Scientist: The target is a bacterial antibiotic biosynthesis monooxygenase: MSVFMISYQVADEGVAEVVEAIEKAFAAVDAQRPDGIRYAYLRRAGGTEFVALLELADGVENPLPGLAEARRLQATVARWAVGPAPAPQPFDVLGDYRMRG

The starting binder is a nanobody, numbered sequentially along its chain: QVQLQESGGGLVQPGGSLRLSCAASGFTDGVLRLSWVRQAPGEGREWVSSIKLANGKAYYDDSVKGRFTIARDNVKNTLYLLMDSLKSDDTAVYYCTTIYVLDDTYIVETVWGQGTQVTVSS

In silico complex, binder last:
């Protein structure tokens, strides 16, 4: 199991566009039902900071680049993200309990 | 193909000033941001400043706010970093970098220049 996190802040003007792109990407993921991943996208309540978490089962290649809506999300994030460029960071899982099912 | 070339680095005393330049060629309509990033010996890359093309605004890391100014000349296709009140902690290789999207494929590309050395030493 490999877990990756991306975090970033967006310009105020881009928040609505980024939220919409996230919603469309998750609609596509829910429709495709890719195996071997767990995926979550979070926004600081009332804020402009975003966090994405992706877990890949061993031997699973990340399916998101194959989804047009996920690529559009990445481009939308690149359009609006401020500060350091978002980059995936690896994490060790220390515990997990029913994170939304 | 976007190509970037930095210049204007050098040796300067603490409190001094430099202007870095980044000549760009091959720009496309898909450019999303223009940035300066620096790397000190033995350290990771540190974002310094960016201009976001979507809103035209400049953004700065807290360590350089009030001392550095990012500016862009669209006629010359040149990005600048005006560096004032330099400190020894500013010693690094400074890279110009850009992020752009390829047409309707939504593929995001990042391009880096080769870097210019800034050394702040008494």
């Amino acid at each position: 199991m490999s877990v990756f996190m991306i975090s970033y802040q967006v310009a105020d003007e881009g928040v609505a566009e980024v939220v919409e792109a996230i919603e469309k990407a998750f609609a596509a993921v829910d429709a495709q039902r890719p195996d071997g991943i767990r995926y979550a996208y979070l926004r600081r309540a009332g804020g402009t900071e975003f966090v994405a978490l992706l877990e890949l089962a061993d031997g699973v290649e990340n399916p998101l680049p194959g989804l047009a809506e996920a690529r559009r999300l990445q481009a939308t994030v690149a359009r609006w993200a401020v500060g350091p460029a978002p980059a995936p960071q690896p994490f060790d899982v220390l515990g997990d309990y029913r994170m939304r099912g | 193909q976007v190509q970037l070339q930095e210049s204007g680095g050098g040796l300067v005393q603490p409190g001094g000033s430099l202007r870095l330049s980044c000549a760009a060629s091959g720009f496309t309509d898909g450019v999303l941001r223009l940035s300066w990033v620096r790397q000190a010996p033995g350290e990771g890359r540190e974002w310094v400043s960016s201009i976001k093309l979507a809103n035209g605004k400049a953004y700065y890391d807290d360590s350089v706010k009030g001392r550095f100014t990012i500016a862009r000349d669209n006629v010359k296709n040149t990005l600048y970093l005006l560096m004032d009140s330099l400190k020894s902690d500013d010693t690094a290789v400074y890279y110009c970098t850009t992020i752009y999207v390829l047409d309707d494929t939504y593929i995001v590309e990042t391009v880096w220049g080769q870097g210019t050395q800034v050394t702040v030493s008494s």

Where do they meet?

Colleague: The binder's CDR3 lies along the target helix at R71, R72, Q74, A75 and A78. CDR1 and CDR2 cover the helix end and following loop, A78 to G83, and CDR2 also reaches target E13. All structures and binding outcomes here are computer predictions, not measurements.

Scientist: Binder L32 rests on target A78 and R79, while I99 grazes A78 and A85. Does L32M with I99W affect binding?

Colleague: It seems to: predicted binding weakens greatly. M32 keeps little contact, while W99 spreads over target A78, A81 and P84 to P86 and hydrogen-bonds to the G83 backbone. The binder shifts, perhaps to accommodate the large ring.

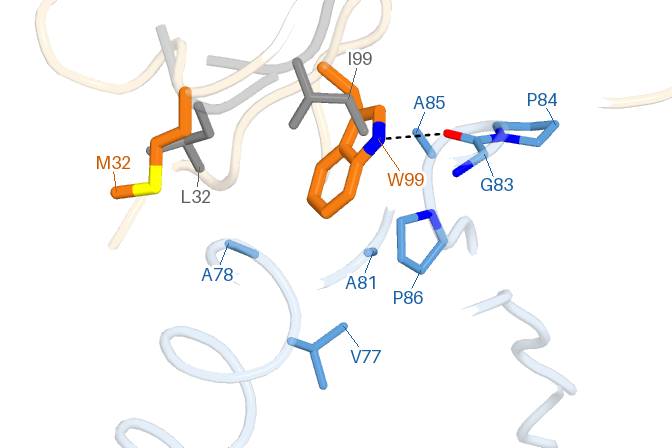
L32M and I99W near target A78, G83 and P84, with the old binder overlaid on the new pose, old side chains gray, new ones orange and target residues blue. Here and below, any dashes link polar atoms that lie close in one sampled model; the description keeps to bonds found in a majority of the models.

Scientist: Binder R33 hydrogen-bonds to the target backbone at A81 and G83. Could R33Q boost binding?

Colleague: Yes, predicted binding improves, making this the best design so far. Q33 bonds to the A85 backbone, and binder K52 picks up G83. A neutral amide may suit this arginine-rich site better than another positive charge.

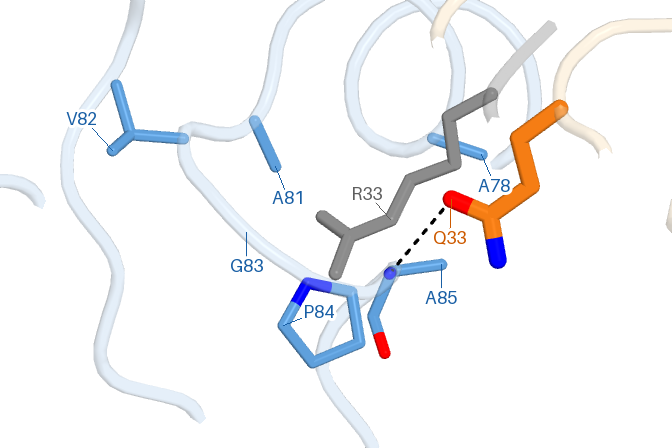
R33Q beside target A81, G83 and A85.

Scientist: Binder Y59 lies against target V82 and G83. What is expected of Y59L?

Colleague: Binding is likely much impaired, and no reliable pose emerges. Leucine probably cannot replace the broad ring against this loop.

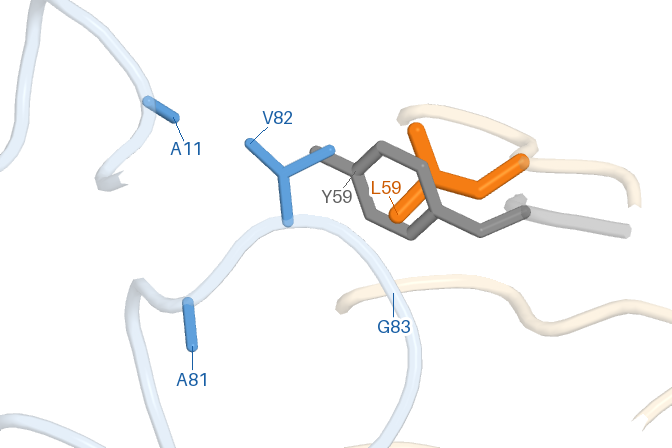
Y59L near target V82 and G83.

Scientist: Binder A54 contacts target R79 and W80, and I107 brushes R71. Should A54Q with I107V bind worse?

Colleague: No, it is predicted to be about the same, and is not kept. Q54 adds a hydrogen bond to R79 without evident benefit, and V107 stays peripheral.

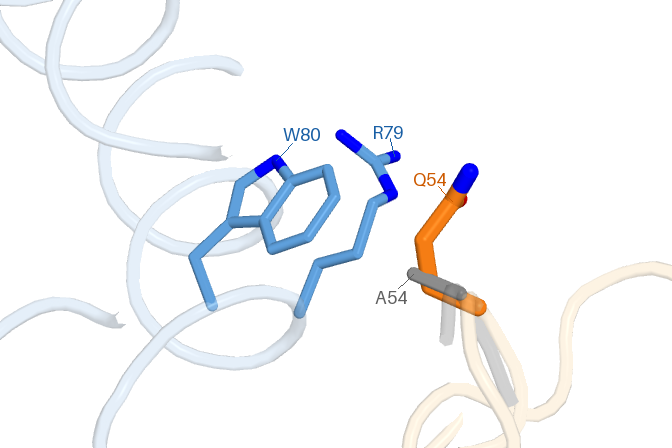
A54Q beside target R79 and W80.

Scientist: Binder Q33 bonds to target A85, and V108 sits on Q74 and A75. How does Q33F with V108N compare?

Colleague: Its predicted affinity falls far short, with no dependable pose. Phenylalanine's side chain cannot make that hydrogen bond, and asparagine makes a nonpolar contact polar; either could hurt.

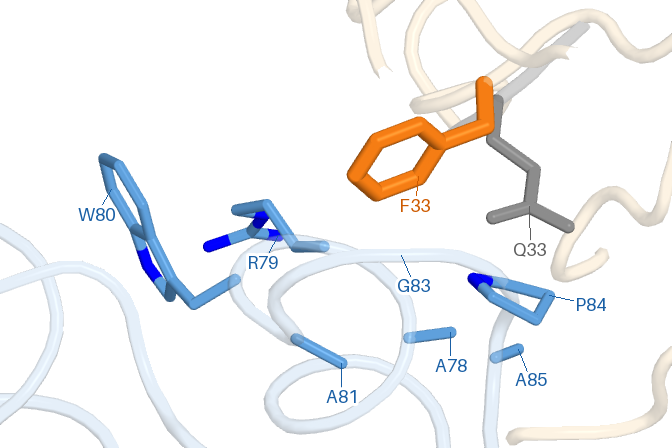
Q33F overlaid on the earlier design's pose, near target A78, A81 and A85.

Scientist: Binder K52 bonds to the target backbone at A78, A81 and G83, and Y106 leans on R71 and R72. Does K52T with Y106D change binding?

Colleague: It seems to: predicted binding improves, and both are kept. D106 forms a salt bridge with R72, T52 makes little contact, and binder Q33 now bonds to the backbone of A78, R79 and A81. Charge pairing is a plausible cause, though neither mutation is isolated.

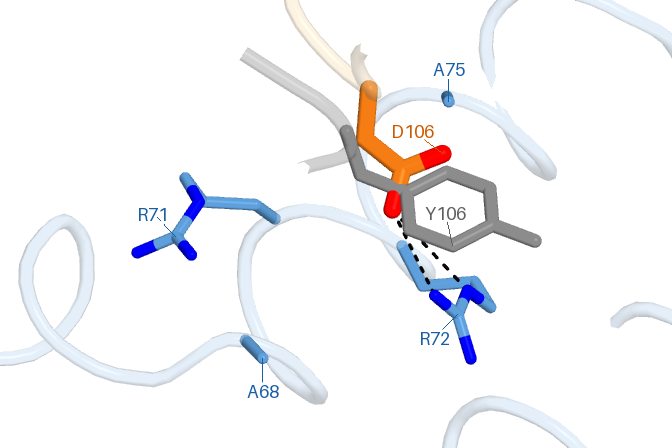
Y106D beside target R71, R72 and A75.

Scientist: With Q33 holding that stretch of backbone, could reverting it, Q33R, strengthen binding?

Colleague: No, it is expected to reduce binding. R33 bonds to target A78, A81 and G83 and adds packing, so contacts alone don't explain this. Again, positive charge may be unwelcome here.

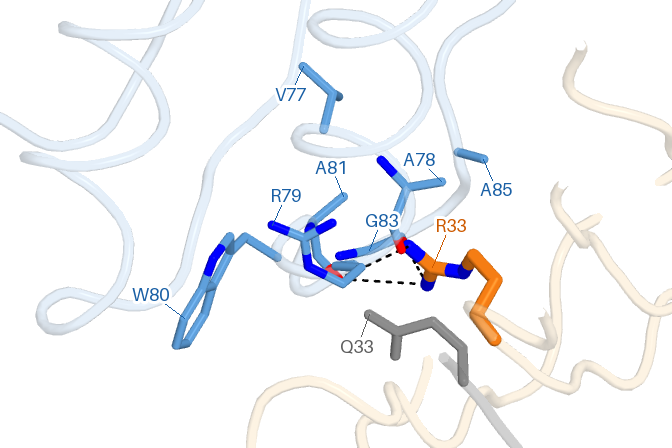
Q33R near target A78, A81 and G83.

Scientist: What about Q33D at that same backbone contact, together with K57N, where the binder's lysine pairs with target E13?

Colleague: Predicted binding is severely impaired. The pose moves, D33 loses the backbone bonds, and N57 hardly reaches E13. Aspartate cannot donate hydrogen bonds to carbonyls and asparagine cannot form a salt bridge, so both may contribute.

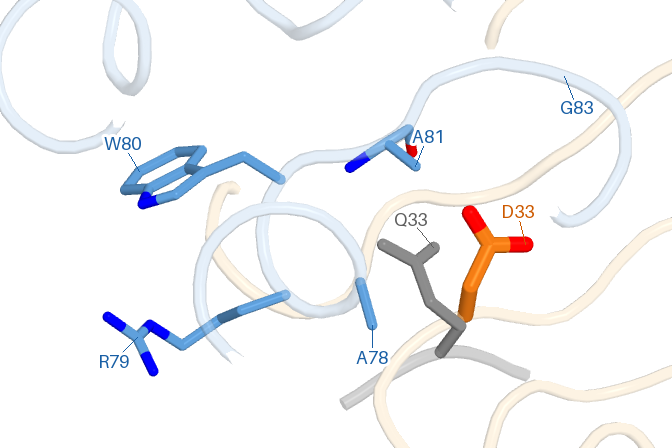
Q33D near target A78, R79 and A81.

Scientist: Binder L32 covers target A78 and R79, and D106 pairs with R72. Should L32F with D106G bind worse?

Colleague: Yes, far worse in the prediction. F32 keeps the same partners, but G106 loses the salt bridge, and binder Q33 releases A78 and R79. Those polar losses probably matter.

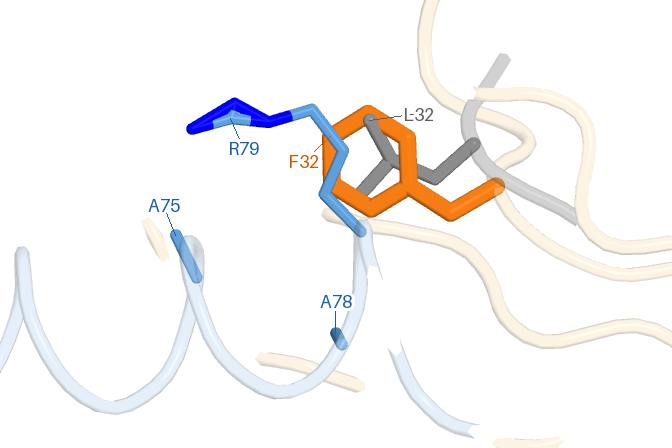
L32F beside target A75, A78 and R79.

Scientist: Binder Y59 rests on target V82, and D106 on R71, R72 and A75. How does Y59S with D106Y compare?

Colleague: Its modelled affinity falls far short. S59 only skims the loop, and Y106 touches both arginines without a salt bridge. Either loss could be responsible.

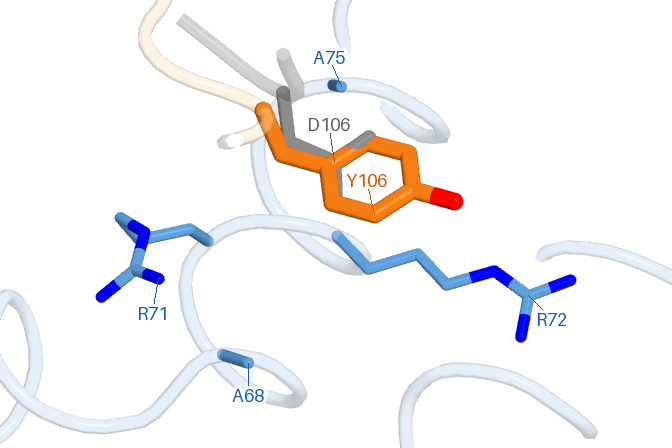
D106Y beside target R71, R72 and A75.

Scientist: Binder K57 and D106 form salt bridges with target E13 and R72, respectively. Does K57R with D106G affect binding?

Colleague: It seems to: predicted binding drops sharply. R57 preserves its bridge, whereas G106 nearly loses touch with the helix. That points toward the missing aspartate, without clearing K57R.

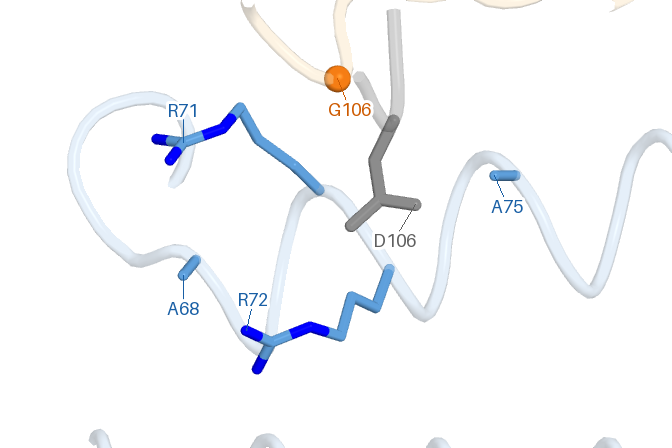
D106G near target R71, R72 and A75.

Scientist: Binder N55 hydrogen-bonds to target E13 and touches W80, while Y59 covers V82. Could N55R with Y59R help?

Colleague: No, binding is expected to be much weaker, and the pose is uncertain. Two long, positive side chains may fit poorly around W80 and V82.

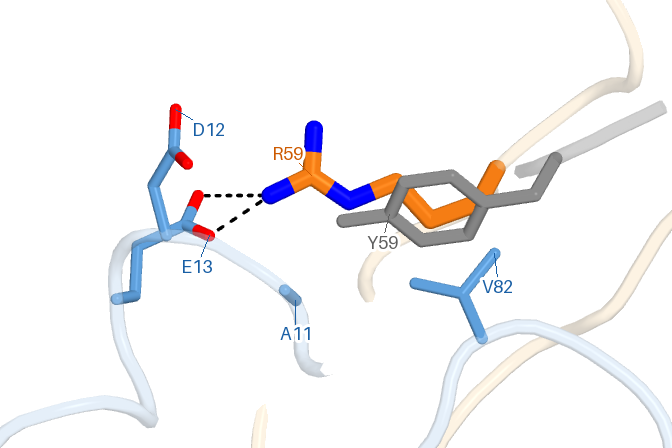
Y59R near target E13 and V82.

Scientist: Binder A54 still sits against target R79 and W80. What is expected of A54Q alone?

Colleague: Binding is likely impaired. Q54 touches the same residues, without its earlier hydrogen bond. It helps in neither variant, though the contacts don't explain this decline.

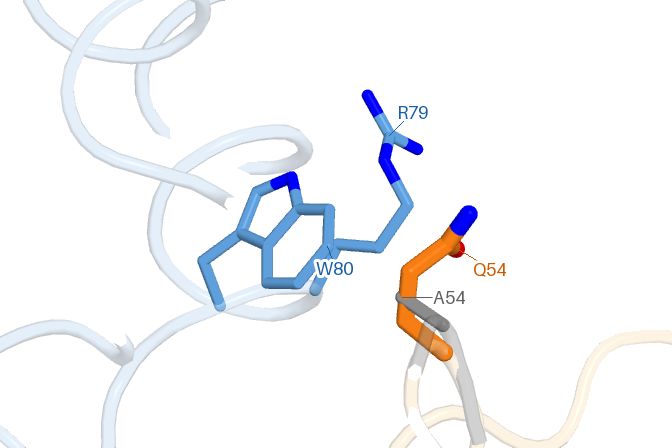
A54Q next to target R79 and W80.

Scientist: Binder L32 meets target A78 and R79, and V108 meets A75 and A78. Should L32Y with V108R bind worse?

Colleague: Yes, it is predicted to be far worse. Y32 keeps its partners, R108 trades A75 for a bond to the P86 backbone, and binder Q33 loses A78 and R79. The added bulk may disturb the fit along the helix.

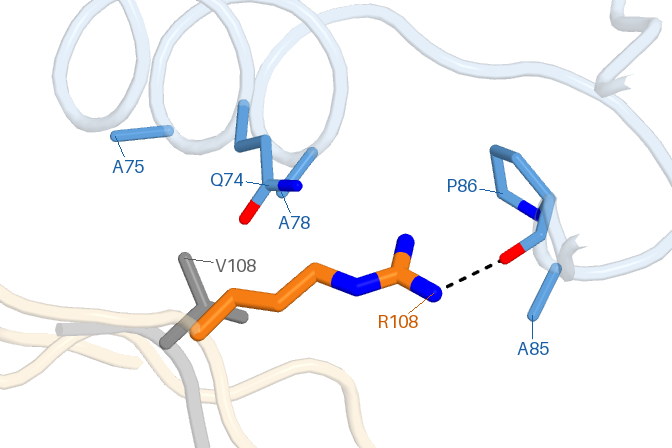
V108R near target A75, A78 and P86.

Scientist: Binder T52 only grazes target R79 and A81, and L102 has no lasting contact. How does T52L with L102V compare?

Colleague: It outperforms the best design so far in predicted affinity, and both are kept. L52 nestles against target W80 and V82, while V102 stays off the interface and Q33 loses its bond to R79. Hydrophobic packing is the likelier explanation, but the mutations are not separated.

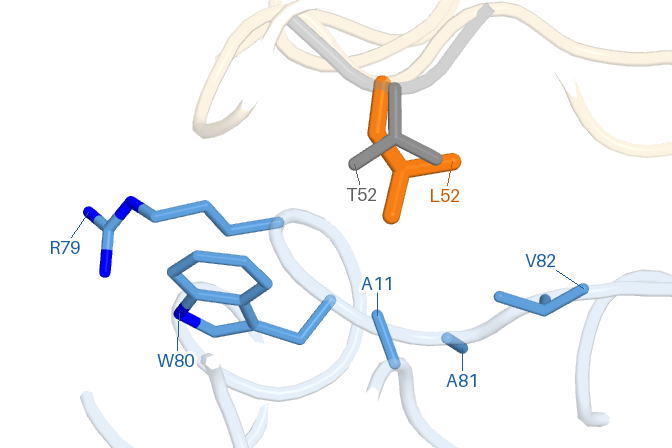
T52L beside target W80 and V82.

Scientist: Binder T28 makes no consistent contact. Does T28N affect binding?

Colleague: It doesn't appear to in the prediction, and T28 stays. N28 does not engage the target either.

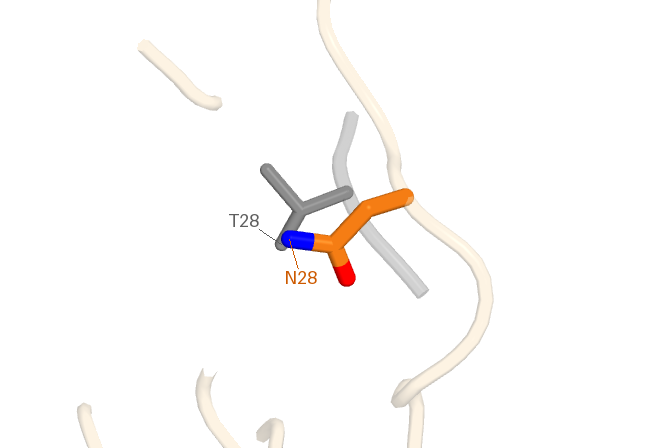
T28N, with no target residue close enough to draw.

Scientist: Binder I99 just brushes target A78. Could I99L boost binding?

Colleague: No, predicted binding stays level, so I99 remains. L99 sits more fully against A78, apparently adding too little to matter.

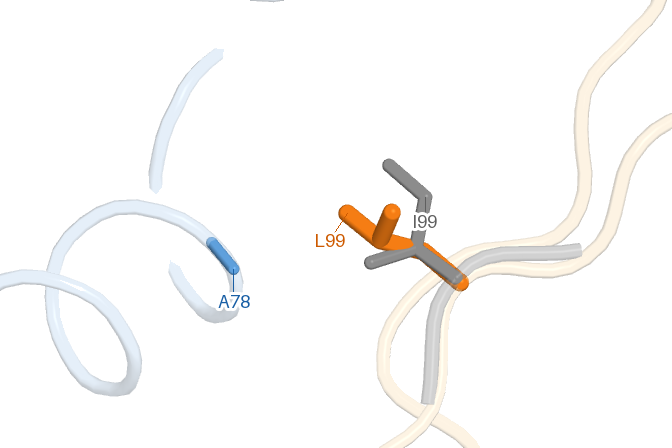
I99L beside target A78.

Scientist: Binder Q33 bonds to the target backbone at A78 and A81, and A58 lacks a stable contact. What is expected of Q33R with A58P?

Colleague: Binding is likely impaired. R33 bonds to A81 and G83, and P58 stays out of contact. This fits the earlier preference for glutamine, though proline could also strain CDR2.

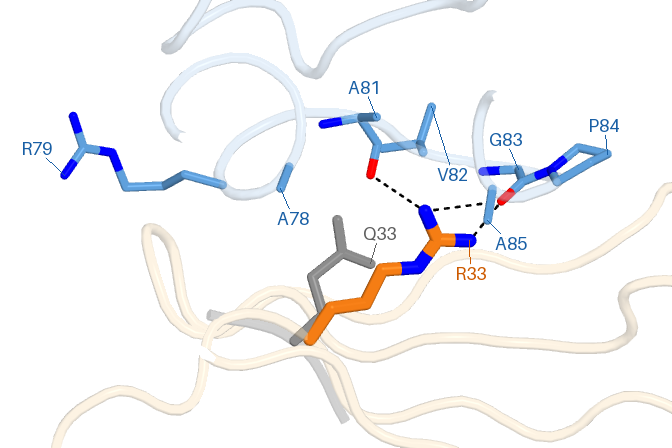
Q33R near target A78, A81 and G83.

Scientist: Which design is best overall?

Colleague: The one carrying R33Q, K52L, L102V and Y106D, which has a confidently modelled interface and is predicted to bind far better than the start: QVQLQESGGGLVQPGGSLRLSCAASGFTDGVLQLSWVRQAPGEGREWVSSILLANGKAYYDDSVKGRFTIARDNVKNTLYLLMDSLKSDDTAVYYCTTIYVVDDTDIVETVWGQGTQVTVSS

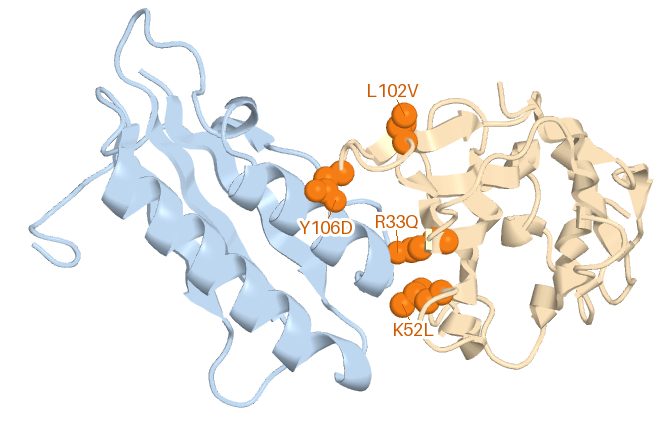
The final complex, with the target pale blue, the binder pale orange and side chains that differ from the start as orange spheres.

Scientist: What does this target want from a binder?

Colleague: The predictions favor close packing flanked by complementary charges. Binder D106 pairs with target R72, while binder K57 and N55 hold target E13. Between them, a neutral hydrogen-bond donor, binder Q33, meets the backbone where the helix ends. Modest nonpolar side chains, binder L32 and V108, fit the helix around target A75 and A78, and small A54 suffices beside target R79. Binder L52 and the aromatic W47 and Y59 cover the target from W80 to P84.

They argue against a charge at binder position 33, removing the ring at 59 or the acid at 106, and extra bulk at 32, 99 or 108, although much of that evidence comes from paired mutations. An added contact alone does not guarantee better predicted binding.